# Fitting an antibody Fv to a cupredoxin surface

The site on this cupredoxin domain-containing protein from Micrococcaceae posed a mixed chemical problem. Nonpolar side chains lay among threonines, lysines and acidic residues, so a binder had to cover greasy surface without stripping water from charges and leaving them unpaired.

Target sequence: MRLSNRVLAAAAAGLLTGLAGCGSPGGGAAPQPTSSGSSSVAQDSSGSATVTISGFAYQVPASVKPGATVTVVNKDSAPHTVTAKDKGGFDVEVDAGKTATFTAPAEAGEYGIICTFHPKMSGTLVVK

Starting Fv: VH: QVQLVQSGAEVKKPGASVKVSCKAFGYTFTNYAIHWVRQAPGQGLEWVGWIFMNIPVARYAQKFQGRVTMTRDTSISTAYMELSRLRSDDTAVYYCARTYLSDDFPFDSWGQGTMVTVSS VL: DIQMTQSPSSVSASVGDRVTIACQASQYIDDDLNWYQQRPGKAPQLLIYAASNLQSGVPSRFSGSGSGTDFTLTINSLQPEDFATYYCQQSYIIPWTFGGGTKLEIK

The predicted pose of the binder on its target:
């Protein structure tokens, strides 16, 4: 069964209660990202290749190394994707409140990101 | 002169499959996504799914999961929708439509529509 | 899925009249609301995108407004070519969903 269908339905249900639902104002004083439980750590040294999703927005690191494992942390109550917009070949679905990974492109460059569930969510992954 | 030209009308029996084509003219095909939208006779519009032209990613409405496949051939600027295990309530005009991959996603150009009739 | 409710389902009006069509989303969709015109036997055509932006080539008598869940299409000074069916559509989250349509008929 495709995760997107199940997760999409759950996101719709969650929207009835949450400020973090689809179309909530982006940004703001969103809760600190929580990867592995400790939220305050500014330096996640290994790869430093974390994309955090909060408030229907990508928080993308300044850059990642070619071929790095990129961790996606979804802090929203809605499901999201990190999908290459035109090049880069990545497409990863991340359920509400979950974590997923993908491999950064092998070539240096700027790579557009889009959420295929919420296409106004976009960002840029810099590989250098 | 943006234009989307669809394949001709189809008459099918229940249980069959149909594949509708949508050929694009007058713009850079890979800068857009193609959507498929259907309209049963006398009814409103229903989104079936979309496919990216520059990467092989497609997303479908849940009711079509497992029965629809969207593909594209960028060398001839053509998108396809294949719907299988047809039933009488699949009788509709099927439109392709494009969106530019930007912050706004309106269907700014539509094909002429393809009538698919499913009858026993 | 986001349900889009249009009202009225039909309206009878004369050339020169002002008509307002309402569209309500079952949940917040920001300004991700588009309007289409469909003439009988033809494909829909884009009128308004992102709630209030007039598509190139569309006459200025068409306007859109709203955000969040409540949206309006207004047609000022109806012309004979404006008698058609109008659809709202949200592009906030898949599946994209349409309102049930409003048929605008000549009185």
């Amino acid at each position: 069964m495709r995760l997107s269908n199940r997760v999409l339905a759950a996101a719709a249900a969650g929207l009835l209660t949450g400020l973090a639902g689809c179309g909530s104002p982006g940004g703001g004083a969103a809760p600190q990202p929580t990867s592995s439980g400790s939220s305050s750590v500014a330096q996640d040294s290994s790869g430093s290749a974390t994309v955090t999703i909060s408030g229907f927005a990508y928080q993308v690191p300044a850059s990642v190394k070619p071929g790095a494992t990129v961790t996606v942390v979804n802090k929203d109550s809605a499901p999201h994707t990190v999908t290459a917009k035109d090049k880069g070949g990545f497409d990863v679905e991340v359920d509400a409140g979950k974590t997923a990974t993908f491999t950064a492109p092998a070539e240096a460059g700027e790579y557009g990101i889009i959420c295929t569930f919420h296409p106004k969510m976009s960002g840029t992954l810099v590989v250098k | 002169q943006v234009q989307l030209v669809q394949s001709g009308a189809e008459v099918k029996k229940p249980g069959a499959s149909v594949k509708v084509s949508c050929k694009a003219f007058g713009y850079t095909f890979t800068n857009y996504a193609i959507h498929w939208v259907r309209q049963a006779p006398g009814q409103g519009l229903e989104w079936v799914g979309w496919i990216f032209m520059n990467i092989p990613v497609a997303r479908y409405a849940q009711k079509f999961q497992g029965r629809v496949t969207m593909t594209r051939d960028t060398s001839i600027s053509t998108a396809y929708m294949e719907l299988s295990r047809l039933r009488s309530d699949d009788t509709a005009v099927y439109y392709c439509a494009r969106t530019y991959l930007s912050d706004d996603f309106p269907f700014d150009s539509w094909g002429q529509g393809t009538m698919v009739t499913v009858s026993s | 899925d986001i349900q889009m409710t249009q009202s009225p389902s039909s309206v009878s009006a004369s050339v020169g009249d002002r008509v307002t069509i309402a569209c309500q989303a079952s949940q917040y969709i920001d300004d991700d609301l588009n309007w289409y015109q469909q003439r009988p036997g033809k494909a829909p055509q884009l009128l308004i995108y992102a709630a209030s932006n007039l598509q190139s080539g569309v006459p200025s008598r068409f306007s859109g407004s709203g955000s969040g869940t409540d949206f309006t299409l207004t047609i000022n000074s109806l012309q004979p070519e404006d008698f058609a069916t109008y659809y709202c559509q949200q592009s906030y989250i898949i599946p994209w969903t349409f309102g049930g349509g409003t048929k605008l008929e000549i009185k």

Numbering runs sequentially along each chain, and binder residues are marked VH or VL. Every structure and outcome here was computed, and none was checked at the bench. Each step was made on the parent sequence, the best design up to that point, and replacements were carried forward only where stated.

## 1. VH Asp103 and Phe105

Glycine in place of both VH Asp103 and VH Phe105 was predicted to weaken binding greatly. The ring had rested on target Ile114, Pro119 and Lys120, whereas the aspartate only grazed that lysine. The variant could not be placed reliably. Lost packing was a likely cause, although two glycines could also have loosened CDR-H3.

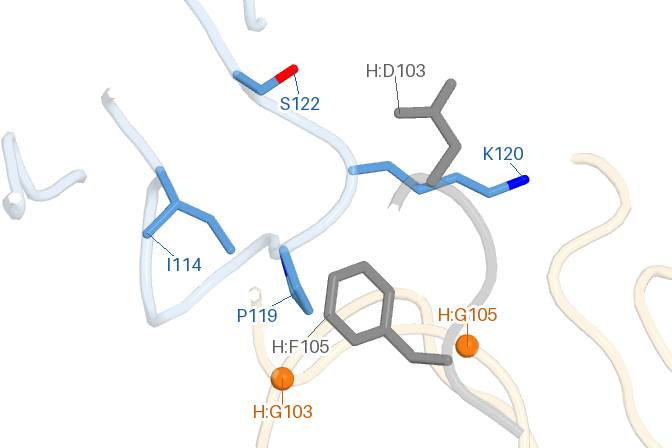
Glycines in place of VH Asp103 and Phe105, overlaid on the parent pose (old side chains gray, new orange), with target Ile114, Pro119, Lys120 and Ser122 in blue. Throughout, dashed lines are the polar contacts of just the one model drawn; the text goes by what most predictions agree on, which may be fewer bonds.

## 2. VL Ser91

With glutamine in place of VL Ser91, the modelled hold on the target stayed about the same. The pose moved, but neither residue made a lasting contact, so the longer amide apparently found no partner.

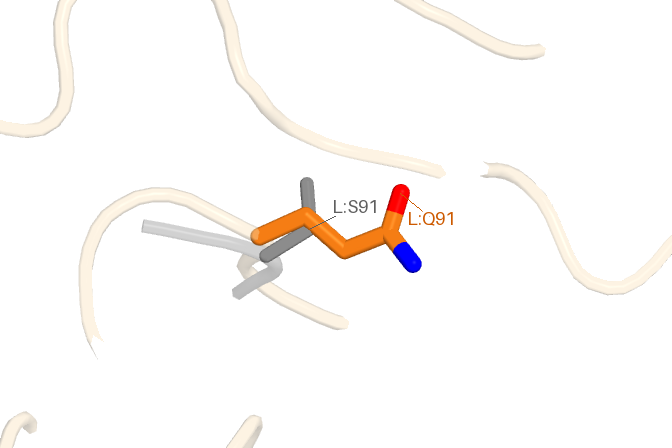
Glutamine in place of VL Ser91, with no target residue close enough to draw.

## 3. VH Arg59 and VL Asp32

Carrying phenylalanine in place of VH Arg59 and glutamine in place of VL Asp32, the binder was severely impaired in predicted binding. The arginine had paired with target Asp91 and hydrogen-bonded to Thr116, while the aspartate had paired with target Lys120. Neither neutral replacement could form a salt bridge, which may explain why no dependable pose emerged.

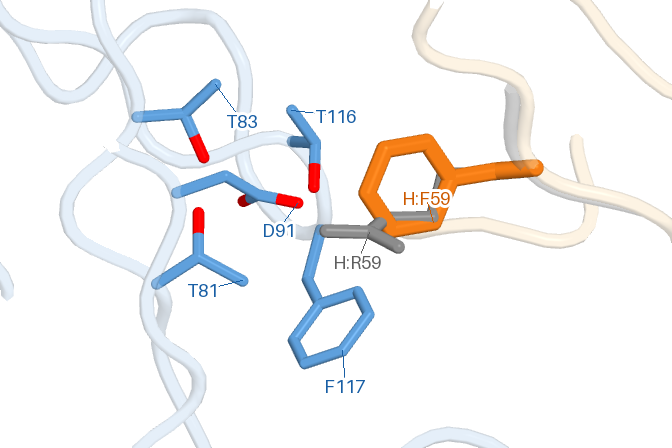
Phenylalanine in place of VH Arg59, overlaid on the parent pose beside target Thr81, Thr83, Asp91, Thr116 and Phe117.

## 4. VL Tyr28

Arginine in place of VL Tyr28 came out roughly level with the parent sequence in the prediction. Although the binder shifted, neither the ring nor the new positive charge engaged the target consistently.

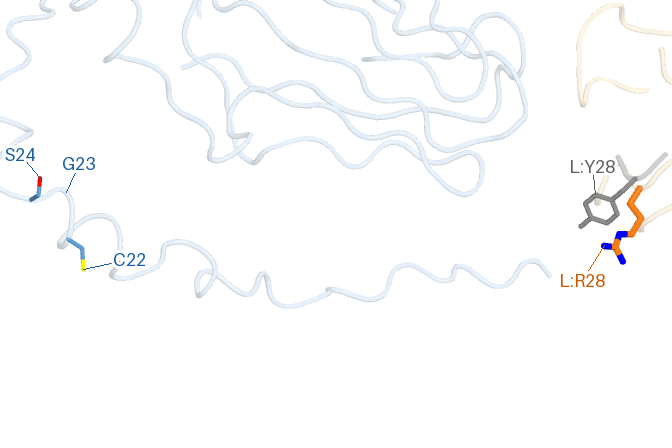
Arginine in place of VL Tyr28, near target Cys22, Gly23 and Ser24.

## 5. VH Phe52 and Asp103

Glutamate in place of both VH Phe52 and VH Asp103 sharply weakened computed binding. The phenylalanine had lain against target Ile114 and Thr116, and the variant had no convincing placement. Burying a carboxylate there would probably be costly, though its effect was not separated from that of lengthening the acid near target Lys120.

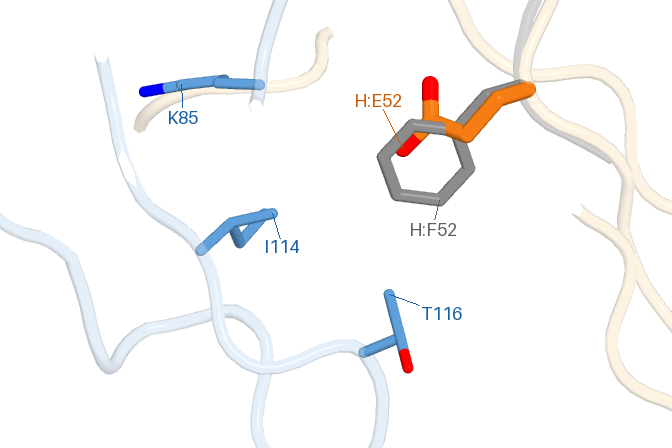
Glutamate in place of VH Phe52, overlaid on the parent pose beside target Lys85, Ile114 and Thr116.

## 6. VH Trp50 and VL Pro95

With asparagine in place of VH Trp50 and tryptophan in place of VL Pro95, the predicted hold loosened drastically. The original indole had covered target Thr116 and Pro119, a job that a small amide would do poorly. The proline had no regular contact but may have shaped CDR-L3. The new pose was too uncertain to show which loss mattered.

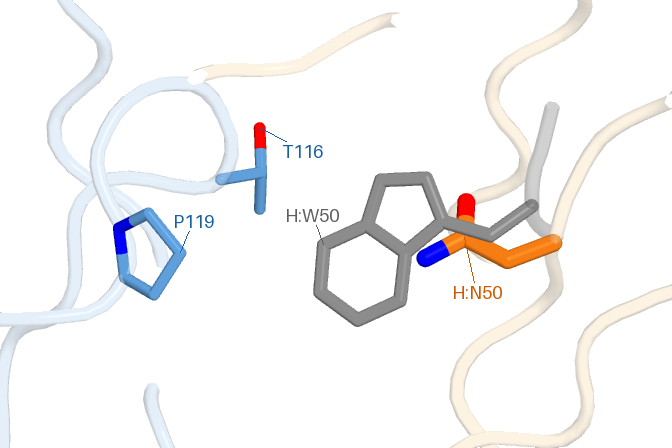
Asparagine in place of VH Trp50, with target Thr116 and Pro119.

## 7. VL Ile93

Carrying threonine in place of VL Ile93, the binder was essentially unchanged in modelled binding. Packing against target His118 gave way to a hydrogen bond with the backbone of target Phe117, and in the altered pose VH Asp104 gained a salt bridge to target Arg2. The gains and the loss seemed to cancel.

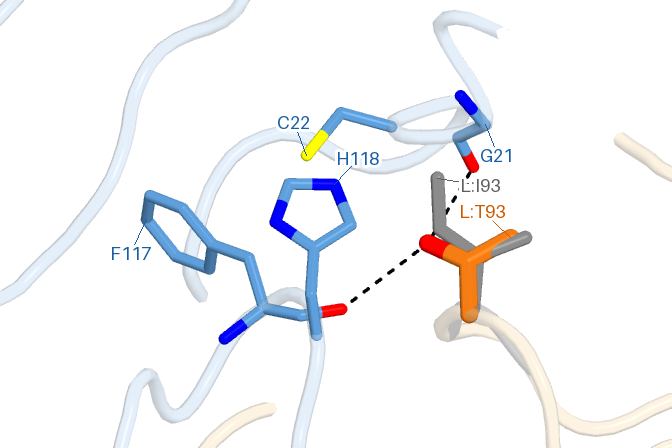
Threonine in place of VL Ile93, with target Gly21, Cys22, Phe117 and His118.

## 8. VH Phe105 and VL Pro95

Serine in place of VH Phe105, with methionine in place of VL Pro95, was predicted to fall behind the parent sequence. No trustworthy pose was found. Serine presumably could not replace the ring against target Ile114, Pro119 and Lys120, but removing the proline may also have contributed.

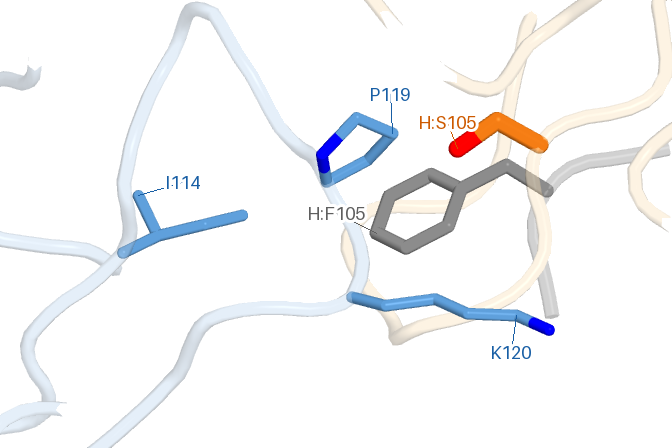
Serine in place of VH Phe105, with target Ile114, Pro119 and Lys120.

## 9. VL Ile93

Glutamate in place of VL Ile93 improved predicted binding and entered the parent sequence. As the pose adjusted, it retained the packing against target His118 and added a hydrogen bond to that residue. Isoleucine had offered packing and threonine a hydrogen bond, so glutamate's advantage plausibly lay in supplying both.

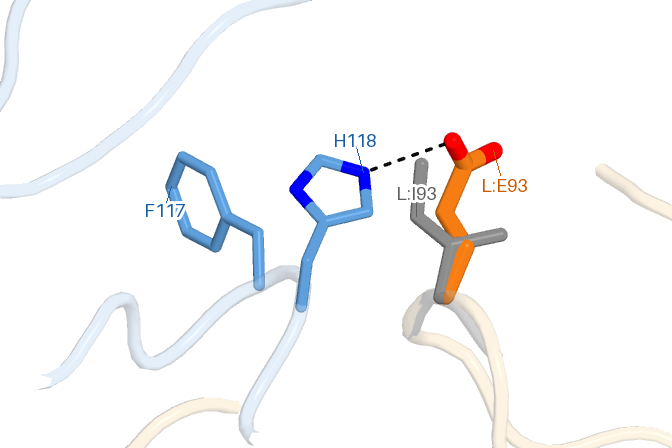
Glutamate in place of VL Ile93, with target Phe117 and His118.

## 10. VH Val57 and Leu101

With alanine in place of VH Val57 and isoleucine in place of VH Leu101, the computed hold loosened. Valine had touched target Thr83 and Asp91, but alanine reached only Asp91. Isoleucine made fuller contact with target Lys85 than leucine had, which suggested, without proving, that the cost came from shortening the valine.

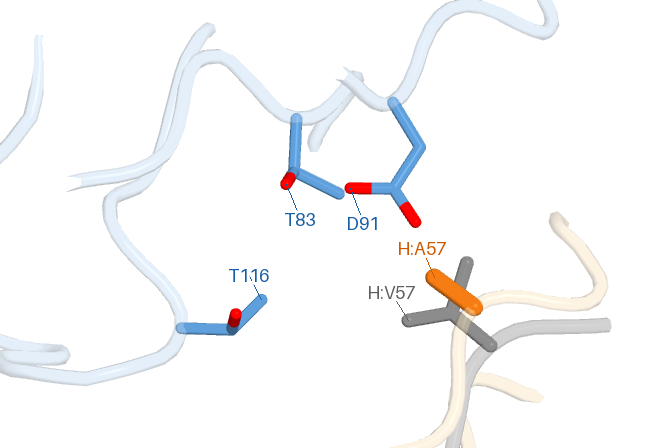
Alanine in place of VH Val57, with target Thr83, Asp91 and Thr116.

## 11. VH Asn54 and VL Trp96

Carrying glycine in place of VH Asn54 and phenylalanine in place of VL Trp96, the binder was greatly improved in predicted binding, and both replacements were kept. Local contacts did not explain this: glycine gave up a hydrogen bond to the target Lys85 backbone and most contact with Asp86, while the smaller ring still met target Pro119. The binder did resettle, however, and VH Trp50 gained a hydrogen bond to the target Thr116 backbone. Less bulk at either position may have allowed a better fit.

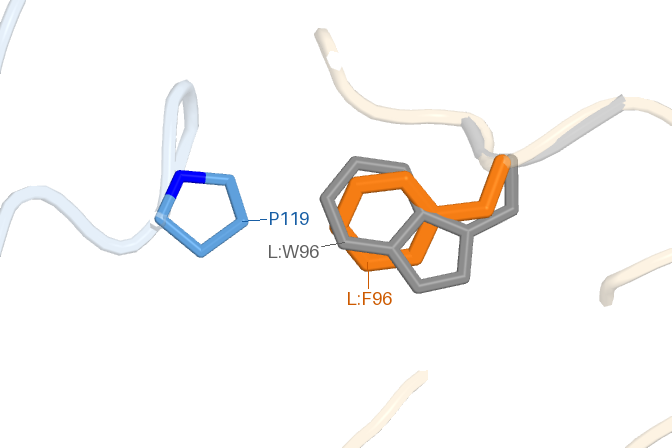
Phenylalanine in place of VL Trp96, with target Pro119.

## 12. VH Phe52 and Arg59

Isoleucine in place of VH Phe52, with methionine in place of VH Arg59, came out far behind the parent sequence in the calculation. Isoleucine only skimmed target Lys85, Ile114 and Thr116, where the ring had packed. Methionine lay against target Arg6, Thr116 and Phe117 but lacked arginine's salt bridge to Asp91 and hydrogen bond to Thr116. In the shifted pose VH Ile55 reached target Gly89, while VH Trp50 lost its hydrogen bond. Nonpolar contact seemed a poor substitute for these polar links.

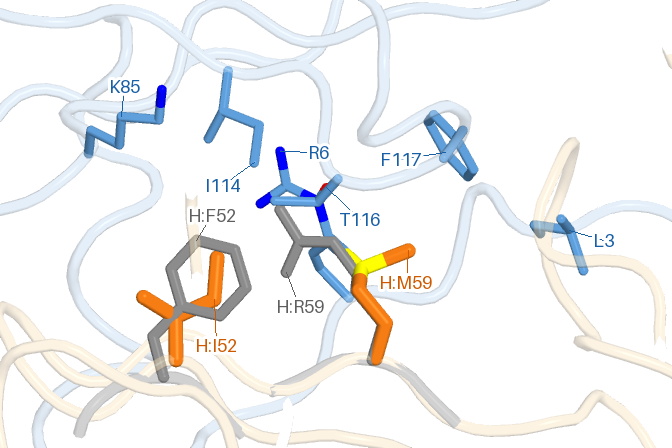
Isoleucine in place of VH Phe52 and methionine in place of VH Arg59, with target Leu3, Arg6, Lys85, Ile114, Thr116 and Phe117.

## 13. VH Phe52 and Asp103

Leucine in place of VH Phe52, with glutamate in place of VH Asp103, strengthened modelled binding and gave the next parent sequence. Leucine lightly brushed target Thr83, Ala84, Lys85, Ile114 and Thr116, and glutamate lost the backbone hydrogen bond that aspartate had by then made to target Lys120. These contacts left the gain unexplained. Because the same glutamate appeared in step 5, the charge at VH position 52 now looked the likelier cause of that setback, although the parent sequences differed.

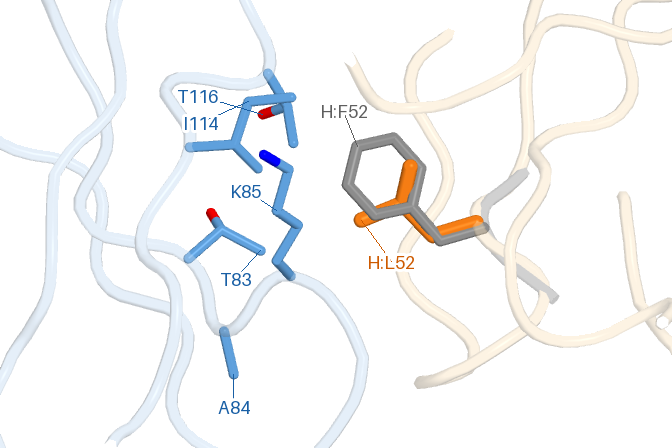
Leucine in place of VH Phe52, with target Thr83, Ala84, Lys85, Ile114 and Thr116.

## 14. VH Asn31 and Phe105

With aspartate in place of VH Asn31 and glycine in place of VH Phe105, the hold was predicted to slacken. VH position 31 made no stable contact in either form, whereas glycine forfeited the packing against target Ile114, Pro119 and Lys120. VH Arg59 also lost a salt bridge to target Glu93. New contact between VH Asp104 and target Lys120 did not compensate, and the missing ring was again the main suspect.

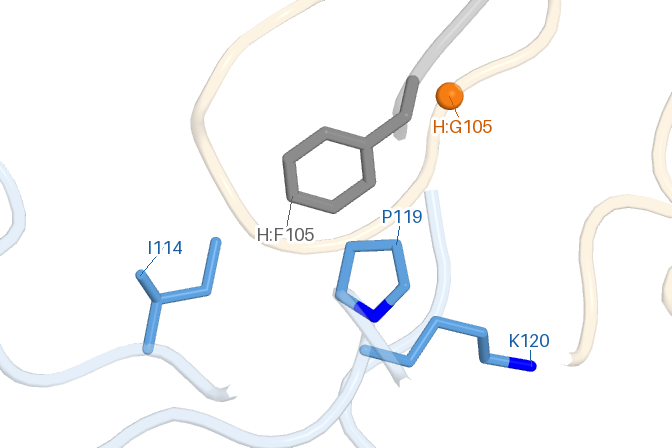
Glycine in place of VH Phe105, with target Ile114, Pro119 and Lys120.

## 15. VH Pro56 and Glu103

Carrying glycine in place of both VH Pro56 and VH Glu103, the binder improved in computed binding and became the parent sequence. Before and after, the first position had no persistent contact and the second merely grazed target Lys120. VH Ile55, however, gained packing against target Asp86 and Lys87, perhaps because removing the neighbouring proline let CDR-H2 relax.

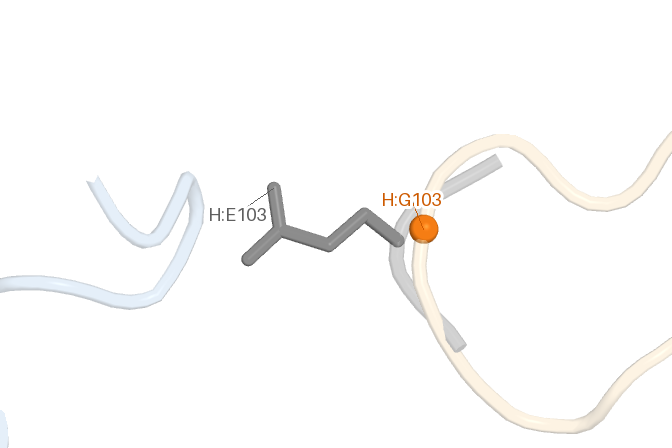
Glycine in place of VH Glu103, with no target residue close enough to draw.

## 16. VH Val57 and Leu101

Arginine in place of VH Val57, with aspartate in place of VH Leu101, was predicted to trail the parent sequence by a wide margin. The new arginine left target Thr83 and paired with Asp91 while VH Arg59 lost that same salt bridge, suggesting competition. Aspartate kept leucine's backbone hydrogen bond to target Lys85 but not its packing. The pose moved, and packing was also lost between VH Leu52 and target Thr116, and between VH Ile55 and target Lys87.

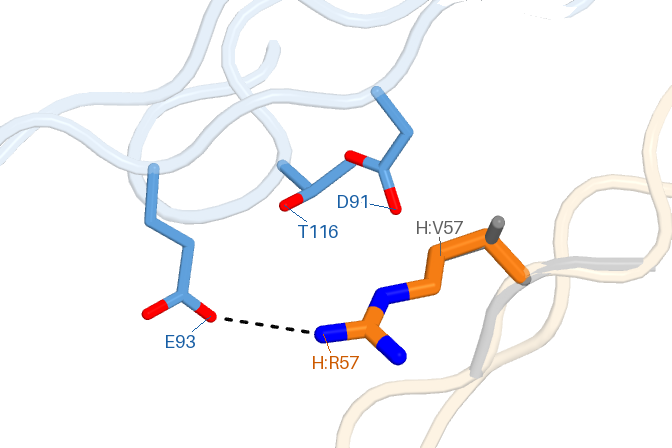
Arginine in place of VH Val57, with target Asp91, Glu93 and Thr116.

## 17. VH Ile55 and Phe105

Threonine in place of VH Ile55, with glycine in place of VH Phe105, greatly weakened predicted binding. Isoleucine had spanned target Ala84, Asp86 and Lys87, but threonine kept only Asp86, and glycine again vacated the patch around target Pro119. The binder shifted, losing the VH Leu52 contact with target Thr116, the VH Arg59 bridge to target Glu93 and the VH Leu101 hydrogen bond to target Lys85. Removing two nonpolar supports together probably unsettled the wider interface.

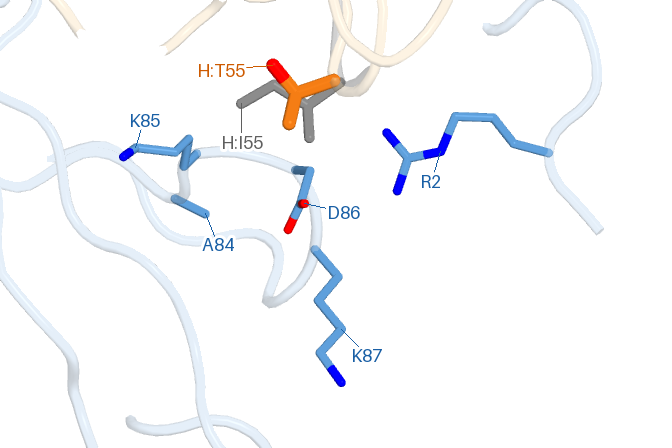
Threonine in place of VH Ile55, with target Arg2, Ala84, Lys85, Asp86 and Lys87.

## What the predictions favored

The best design came from step 15, with a confidently modelled interface and far better predicted binding than the start. It carried leucine in place of VH Phe52, glycine in place of VH Asn54, Pro56 and Asp103, glutamate in place of VL Ile93, and phenylalanine in place of VL Trp96.

Final Fv: VH: QVQLVQSGAEVKKPGASVKVSCKAFGYTFTNYAIHWVRQAPGQGLEWVGWILMGIGVARYAQKFQGRVTMTRDTSISTAYMELSRLRSDDTAVYYCARTYLSGDFPFDSWGQGTMVTVSS VL: DIQMTQSPSSVSASVGDRVTIACQASQYIDDDLNWYQQRPGKAPQLLIYAASNLQSGVPSRFSGSGSGTDFTLTINSLQPEDFATYYCQQSYEIPFTFGGGTKLEIK

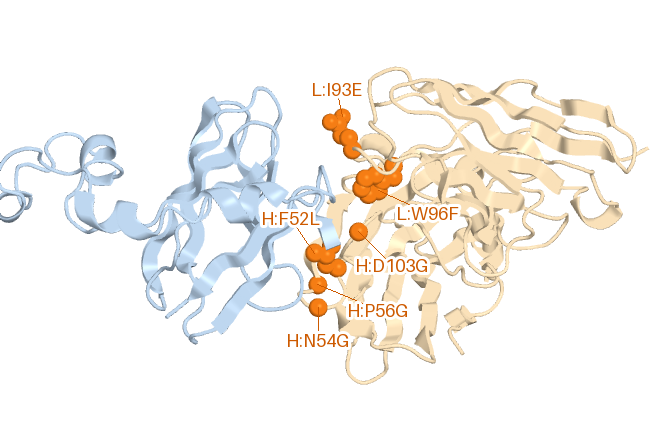
The final complex, with the target pale blue, the binder pale orange and side chains that differ from the start as orange spheres.

The predictions favored aromatic cover around target Pro119, supplied by VH Trp50, VH Phe105 and VL Phe96. Aliphatic side chains extended it: VH Leu52 on target Thr116, VL Ile94 on target Phe117, and VH Ile55, Val57 and Leu101 along target Thr83 to Lys87. Polar groups had matching partners, with VH Arg59 bridging target Asp91 and Glu93, the acids VH Asp104, VL Asp31 and VL Asp32 surrounding target Lys120, and VL Glu93 hydrogen-bonding to target His118.

Only that last glutamate improved the prediction as a lone replacement, so the other preferences were inferred from contacts and paired changes. Those favored glycine at VH positions 54, 56 and 103, and argued against shrinking VH Trp50, Ile55, Val57 or Phe105, neutralizing VH Arg59 or VL Asp32, or putting charge at VH positions 52, 57 or 101.